# Reading a minibinder's interface with HupF, swap by swap

The surface this binder covers on HupF, a bacterial hydrogenase assembly protein, is built from several parts of the chain. A helix presents leucine, tyrosine and methionine side chains among charged and polar neighbours. Strands add a partly hydrophobic patch, and loops near both ends of the sequence complete the site. The binder, a 94-residue miniprotein, meets this surface mainly with its first two helices.

Target sequence: MCLSVPSKIIAIDDDDLSVTVESLGVQRKVSRHLYMEPLAIGDYVLIHIGFVMNKIDKADAELSLALYQEMIDKLEDGNEPCSI

Starting binder: SIAALRNHERHFVMTINFLLNNPVSSKKKRAVLKNLIRAMQIIARVYGVDLEGRLQRHKDIAKSRDMSKQELIDLRNLARELIRQAVEKVRAAQ

Predicted starting complex, target first:
Amino acid sequence: MCLSVPSKIIAIDDDDLSVTVESLGVQRKVSRHLYMEPLAIGDYVLIHIGFVMNKIDKADAELSLALYQEMIDKLEDGNEPCSI
Amino acid sequence: SIAALRNHERHFVMTINFLLNNPVSSKKKRAVLKNLIRAMQIIARVYGVDLEGRLQRHKDIAKSRDMSKQELIDLRNLARELIRQAVEKVRAAQ
Repeated sequence: MCLSVPSKIIAIDDDDLSVTVESLGVQRKVSRHLYMEPLAIGDYVLIHIGFVMNKIDKADAELSLALYQEMIDKLEDGNEPCSI
Repeated sequence: SIAALRNHERHFVMTINFLLNNPVSSKKKRAVLKNLIRAMQIIARVYGVDLEGRLQRHKDIAKSRDMSKQELIDLRNLARELIRQAVEKVRAAQ
């Protein structure tokens, strides 16, 4: 689990208060029970222990993800940004 | 959980080490540091760790200019201290 690695919202499920996010090619479903502000597809968020914690600036998120991809490309085994 | 906190520490340190050891554009550096410090602030808040404003001071630097090598080293040490204190809070609650 890498709180500092941004995740992009690609689907929203209002019925169970969850969102599907994508980060560095990996998709996962997380809870938005702890985040009371509106979320939309295309928003970038920080995730902690399966919960959306904050929405972050899109331009900053995209630059950060580019750096993390560069880091992964330089590592022999590719370090996953987060594990659950 | 303590394992999750240790994973966060590893990623904070790896990210900062990458910035110390590789050329990175100013825009990428400042963006990743702002997000990384925000993540540290979230951890501090969630686990009740008080770092006496040091995270906000580093964030203010990242918003305005590139950090020096020494400032990156200081931030790396602060990340380790944050996680050490967060782990202690978890153990005290068990």

All structures and binding effects here are computed rather than measured, so they may be mistaken. Each round applies one or more swaps to the best design so far and compares the result with that design.

## Round 1: F18W

With F18W, predicted binding to HupF improves. In the binder's first helix, Phe18 lies against Leu67, Glu70, Met71 and Lys74 of the target helix. Trp18 concentrates its packing on Met71 and Lys74, and the binder's Met14 gains a contact with the target's Pro81.

The broad indole ring plausibly makes a better shelf for the long, flexible methionine and lysine side chains, so a closer fit may outweigh having fewer partners. F18W is carried forward.

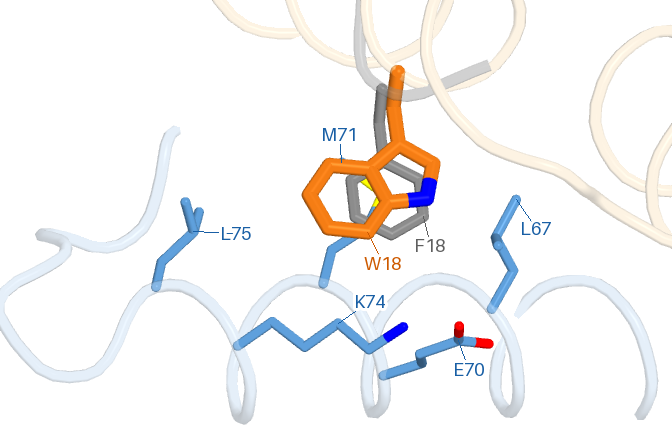
F18W, with the old side chain in gray, the new one in orange, and the target's Leu67, Glu70, Met71, Lys74 and Leu75 in blue. Each close-up shows one of several predicted models, with close polar atoms joined by dashes; some don't hold up in repeat predictions, and the text doesn't count them.

## Round 2: A31L

When A31L is modeled, the complex is strongly destabilized. Ala31, in the binder's second helix, nestles against the target's Asp60 and Leu63 while its backbone hydrogen-bonds to Ser64. Leucine keeps the packing but loses the bond. The binder's Val32 also loses its backbone bond to Ser64 and its contact with target Tyr68, and binder Ile42 parts from target Leu46.

The larger side chain probably acts as a wedge where the helices need to sit close. Alanine stays.

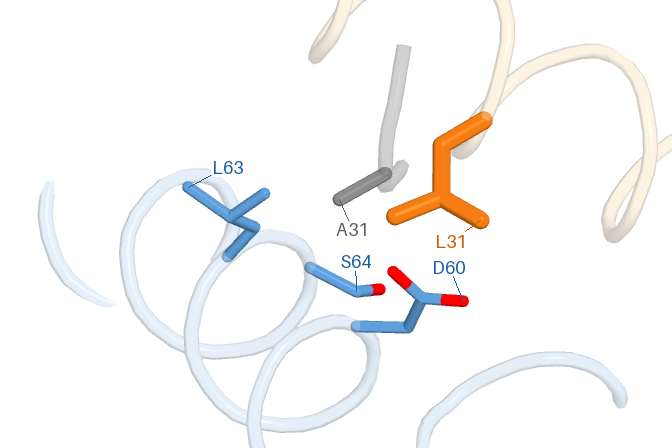
A31L beside the target's Asp60, Leu63 and Ser64.

## Round 3: K28N/K34H/R38T

K28N/K34H/R38T is predicted to disfavor complex formation by a wide margin. Before the swaps, the binder's second helix uses Lys28 to pack against target Leu63 and form a salt bridge with Glu70, Lys34 to pair with Asp60, and Arg38 to contact Leu46 and hydrogen-bond to Asn54.

Afterward, Asn28 and His34 merely graze the target, and Thr38 keeps only Leu46. The binder's His11 and Val32 also lose touch with target Tyr68. Removing positive partners for the acidic target helix is a plausible cause, though the blame cannot be divided among the swaps. None is kept.

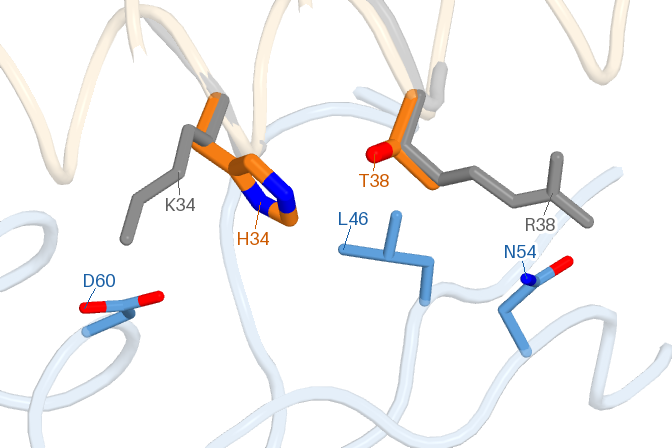
R38T and K34H with the target's Leu46, Asn54 and Asp60.

## Round 4: H8N

In the H8N variant, the binder's predicted hold on HupF is stronger. His8, in the binder's first helix, rests against Cys2 and Leu3 of the target's N-terminal loop. Asn8 keeps the Cys2 contact and hydrogen-bonds to the backbone of Leu3, while binder Tyr47 gains packing against target His48.

Loops often leave backbone groups available for pairing, and asparagine's short amide seems to have the reach for this one. H8N joins F18W in the best design so far.

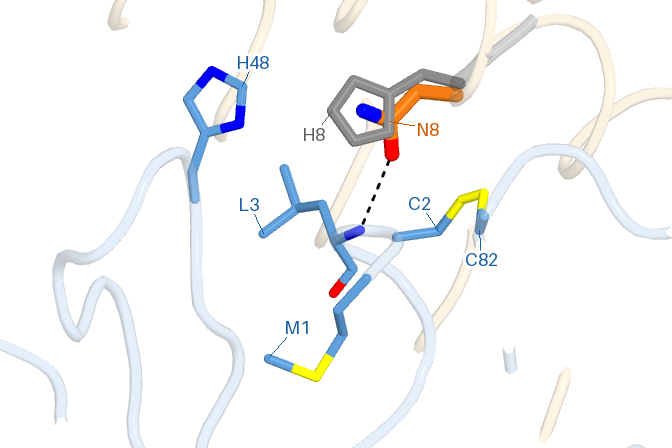
H8N among the target's Met1, Cys2, Leu3, His48 and Cys82.

## Round 5: K34N

Taken on its own, K34N appears binding-neutral in the model. The salt bridge from binder Lys34 to target Asp60 becomes a hydrogen bond from Asn34. Exposed salt bridges compete with water and often contribute little, which may be why a neutral donor serves equally well. With no gain, the design keeps lysine.

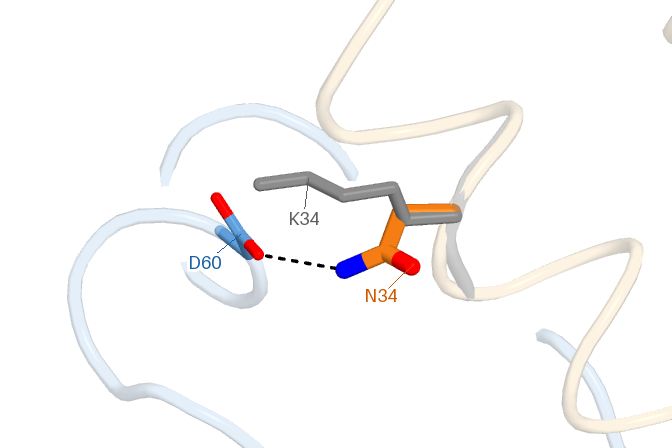
K34N next to the target's Asp60.

## Round 6: A39S

Predicted binding after A39S is on par with that of the best design so far. Ala39, in the binder's second helix, sits against the target's Leu3 and Ser4. Serine preserves both contacts and adds a hydrogen bond to the Ser4 backbone. That bond may only repay the cost of stripping water from the hydroxyl. Alanine remains.

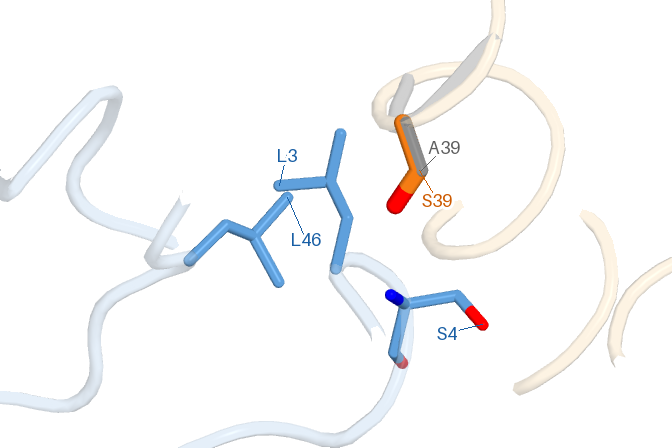
A39S with the target's Leu3, Ser4 and Leu46.

## Round 7: V24F/A31S/A39E

After V24F/A31S/A39E, predicted binding is sharply reduced. Originally, the binder's loop residue Val24 touches target Leu67, its Ala31 meets the target helix, and its Ala39 faces Leu3 and Ser4. The variant cannot be placed reliably on HupF, so there are no new contacts to read.

All these positions grow, and crowding is a reasonable guess. A charged glutamate beside target Leu3 looks especially awkward, but its effect is not isolated. The set is dropped.

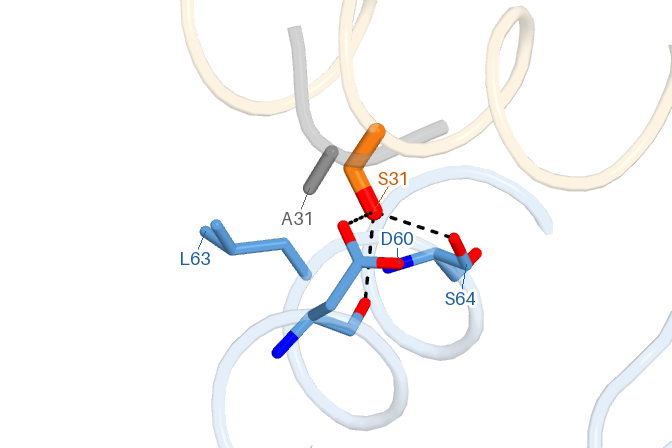
A31S with the target's Asp60, Leu63 and Ser64.

## Round 8: I42F

Modeling I42F gives a much less stable complex. Ile42, in the binder's second helix, fits among the target's Leu3, Leu46 and Met53. Phenylalanine keeps Leu3 and Met53 but trades Leu46 for His48. Meanwhile, binder Tyr47 loses its packing on His48, and binder Asn35 its hydrogen bond to the target's Asp60 backbone.

Both side chains are hydrophobic, so shape is the likely problem: the rigid ring may intrude on Tyr47's space and nudge the helix. Isoleucine stays.

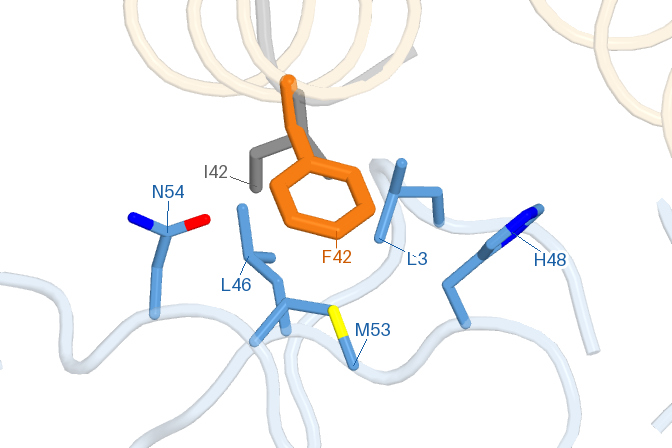
I42F among the target's Leu3, Leu46, His48, Met53 and Asn54.

## Round 9: M14R

M14R is expected to leave complex formation about as it was. Met14, in the binder's first helix, leans on target Met71, whereas arginine only brushes Met71 and Ile84. This suggests that the methionine pairing carries little of the load. The swap is not adopted.

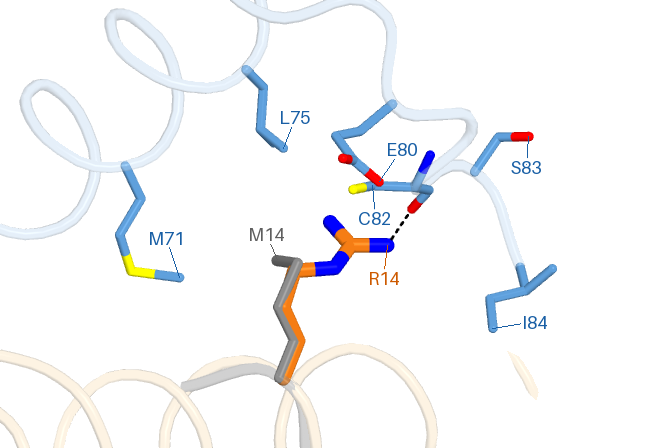
M14R with target residues including Met71, Leu75, Glu80 and Ile84.

## Round 10: N8K

In the N8K variant, the binder's computed grip is weaker. Asn8's contact with target Cys2 and its bond to the Leu3 backbone give way to glancing contacts with Leu3, His48, Cys82 and Ile84. Binder Asn35 also loses its bond to the target's Asp60 backbone. New packing of binder His11 on target Pro81, and of binder Trp18 on target Leu75, does not compensate.

Neither histidine nor lysine makes the Leu3 backbone bond, which supports it as the source of asparagine's advantage. Asn8 is retained.

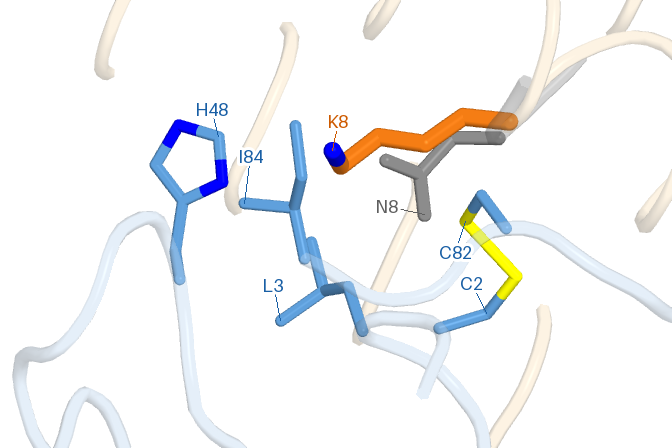
N8K with the target's Cys2, Leu3, His48, Cys82 and Ile84.

## Round 11: N7S

By itself, N7S appears to make no difference to predicted binding. Asn7, in the binder's first helix, lies against target Pro81, while the shorter serine only skims Cys2 and Cys82. Unlike its neighbour at position 8, this asparagine seems dispensable. The best design so far is unchanged.

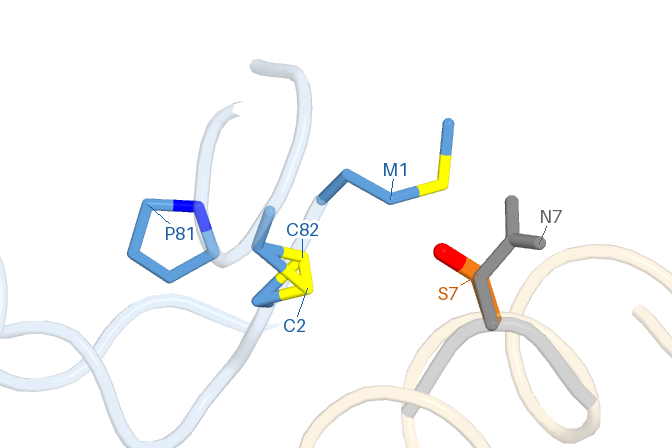
N7S near the target's Met1, Cys2, Pro81 and Cys82.

## Round 12: R45D

Computed binding after R45D is level with the best design so far. Arg45, in the binder's second helix, hardly reaches target Met53, and aspartate makes no lasting contact. Tolerance of a full charge reversal fits a position on the rim of the interface. Arginine stays.

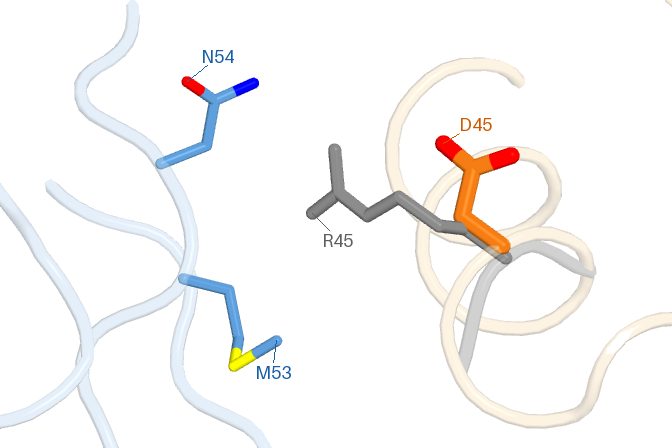
R45D with the target's Met53 and Asn54.

## Round 13: R38A

After R38A, predicted binding is essentially unchanged. The binder's Arg38 lies across target Leu46 and hydrogen-bonds to Asn54, while alanine retains only a faint touch on Leu46. Holding a long, charged side chain in place may cost about what these contacts return. The swap is not kept.

Binder positions 34 and 38 have now each tolerated a single swap, casting suspicion on K28N in round 3. That is only a hint, since the replacements differed and losses can add up.

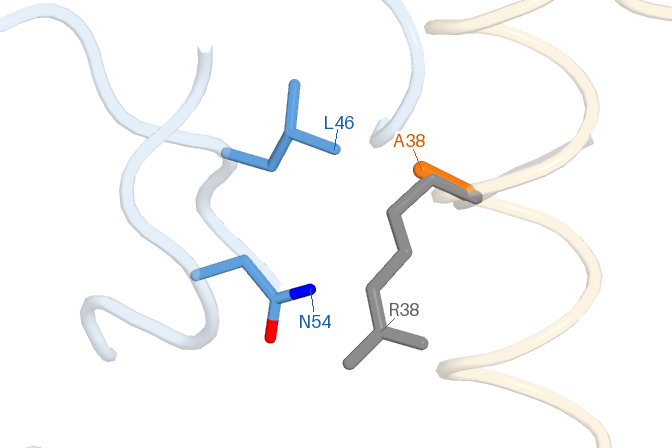
R38A beside the target's Leu46 and Asn54.

## Round 14: A31G

When A31G is modeled, the stability of the complex is largely unaffected. Glycine has only light contact with the target's Asp60, Leu63 and Ser64, in place of alanine's packing and backbone bond. Binder Val32 loses target Tyr68, while binder Trp18 gains target Leu75.

Set beside A31L, this suggests that excess bulk at position 31 matters more than the loss of alanine's own contacts. The design keeps Ala31.

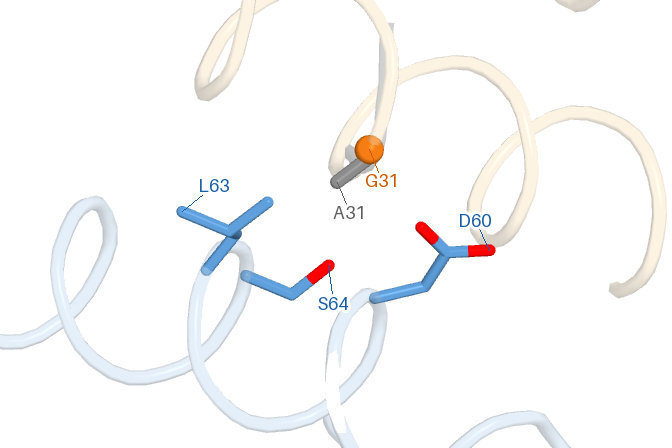
A31G facing the target's Asp60, Leu63 and Ser64.

## Round 15: K27E/L36M/R38I

K27E/L36M/R38I is predicted to favor complex formation. All three swaps lie in the binder's second helix. Glu27 settles against target Leu63, which Lys27 only grazed. Leu36 lightly touched the target's Ser4 and Tyr68, and Met36 brushes Ser4 alone. Ile38 gives up arginine's hydrogen bond and packs against both Leu46 and Asn54 on the target's strands.

A compact hydrophobic residue may suit that patch, and glutamate may ease repulsion in a lysine-rich stretch of the binder. No swap can claim the gain alone, and all three are carried forward.

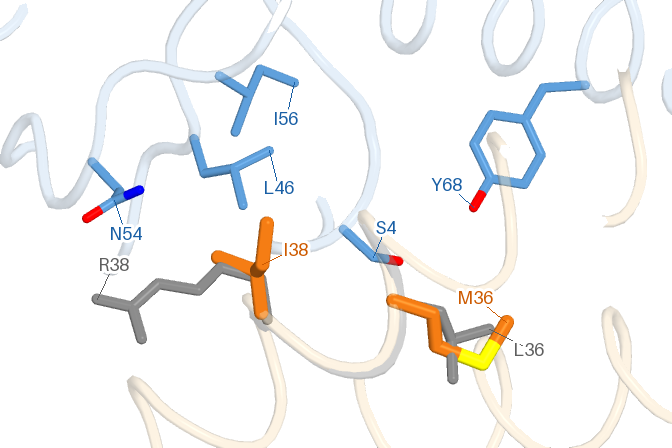
R38I and L36M with the target's Ser4, Leu46, Asn54, Ile56 and Tyr68.

## Round 16: L19Y

With L19Y, the binder's modeled hold on HupF weakens. At this first-helix position, leucine and tyrosine alike scarcely reach target Leu67, so direct contacts do not explain the result.

The changes occur elsewhere. Binder Trp18 gains target Leu67 but loses Lys74, and the binder's Asn8 and Met14 lose their packing on target Cys2 and Met71, respectively. Binder His11 gains a hydrogen bond to target Tyr68, and binder Lys28 a contact with target Ala66. The larger ring may shift how the first helix sits. Leucine stays.

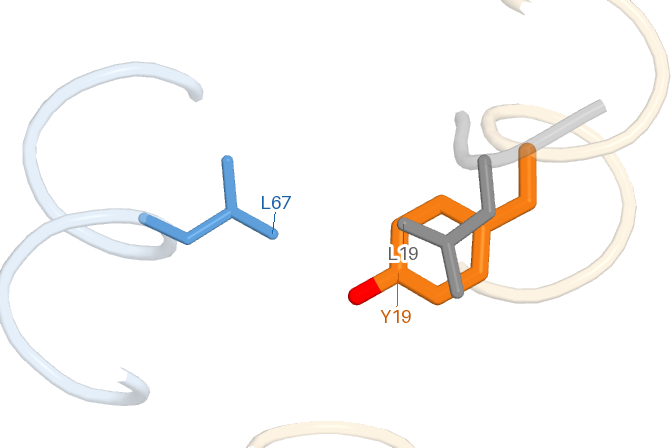
L19Y near the target's Leu67.

## Round 17: F12H/L19N/N35S

Taken together, F12H/L19N/N35S appears to disfavor binding severely in the model. In the best design so far, binder Phe12 and Leu19 have only marginal contact with target Ser4 and Leu67, while binder Asn35 hydrogen-bonds to the target's Ser64 and Asp60 backbone. No dependable arrangement of the complex emerges for the variant.

Serine may be too short to make asparagine's bonds, and polar residues at 12 and 19 could loosen the binder's own packing. These possibilities cannot be separated, and the swaps are set aside.

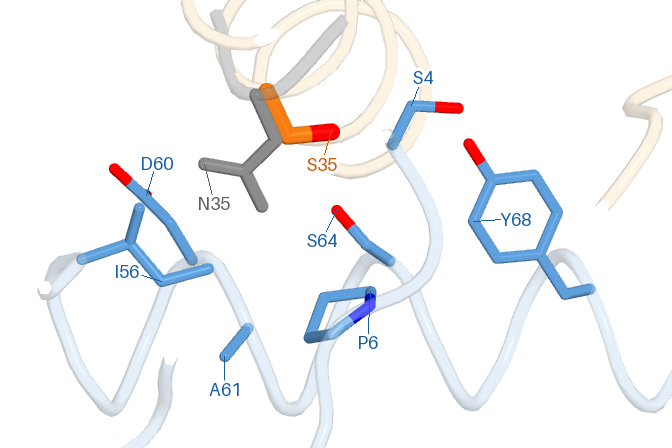
N35S, with the variant laid onto the earlier design's pose, among target residues including Ile56, Asp60, Ala61 and Ser64.

## Round 18: N7F/H11W/F12N

Predicted binding after N7F/H11W/F12N roughly matches the best design so far. In the binder's first helix, Phe7 packs against target Cys2 and Ile84, where asparagine made only faint contacts. Trp11 keeps histidine's target partners Cys2 and Tyr68 and adds Val5, but gives up Pro81, Cys82 and a hydrogen bond to Ser4.

Target Ser4 bonds instead to the binder's Asn12 and Asn8. Asn8 releases the target's Leu3 backbone, and binder Met14 leaves Pro81. Gains and losses seem to cancel, and the set is not adopted.

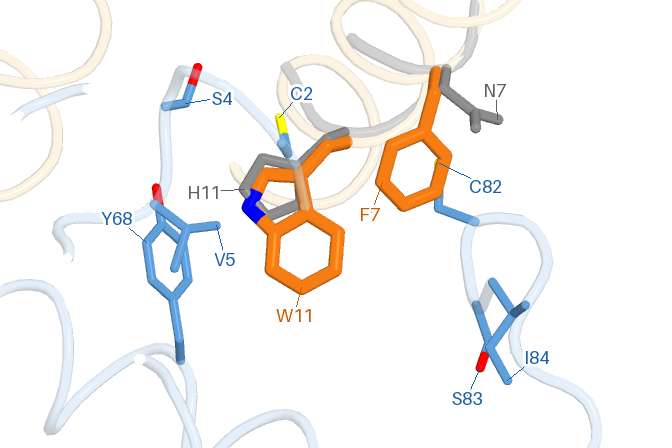
H11W and N7F with target residues including Cys2, Ser4, Val5, Tyr68 and Ile84.

## Round 19: V32I

After V32I, computed binding is about the same. Like valine, isoleucine at this second-helix position packs against the target's Ser64, Leu67 and Tyr68 and bonds to Ser64 through its backbone. Farther away, the binder's Asn8 and Met14 lose packing on target Cys2 and Met71. The extra carbon seems to fit without adding anything, so valine remains.

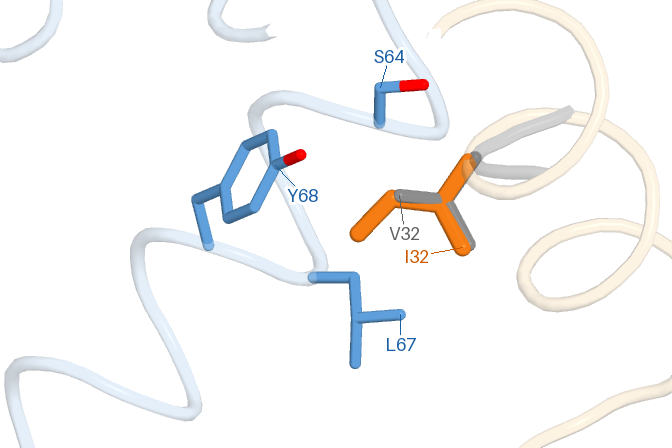
V32I against the target's Ser64, Leu67 and Tyr68.

## What HupF wants from a binder

The best design overall comes from round 15 and carries H8N/F18W/K27E/L36M/R38I. It is predicted to bind far better than the start, and its interface is modeled with confidence.

Final binder: SIAALRNNERHFVMTINWLLNNPVSSEKKRAVLKNMIIAMQIIARVYGVDLEGRLQRHKDIAKSRDMSKQELIDLRNLARELIRQAVEKVRAAQ

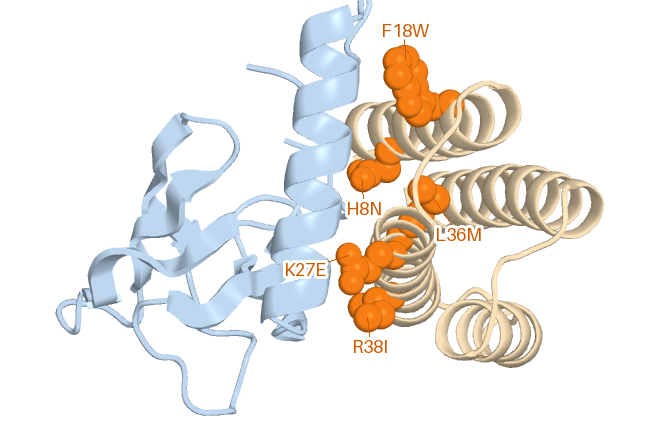
The final complex, with HupF in pale blue, the binder in pale orange, and side chains that differ from the start as orange spheres.

Along the target helix, the predictions favor tryptophan at binder position 18, lying against the target's Met71, Lys74 and Leu75. They also favor a small residue at 31 and valine or isoleucine at 32, near target Ser64. The binder's Lys28 salt bridge to target Glu70 and its Asn35 hydrogen bonds look worth preserving, although neither residue was changed alone.

At the target's N-terminal loop and strands, the predictions favor asparagine at binder position 8, where it reaches the Leu3 backbone, along with alanine or serine at 39 and isoleucine at 42. Isoleucine at 38 is supported only in company with the binder's Glu27 and Met36. Binder positions 7, 14, 34 and 45 accept the single swaps tried with little predicted effect.

The models argue against leucine's bulk at 31, an aromatic ring at 42, tyrosine at 19, lysine at 8, and removing the positive charges at 28, 34 and 38 together. On this surface they favor side chains sized to the available space, and an extra hydrogen bond or a bigger hydrophobic group does not guarantee a gain.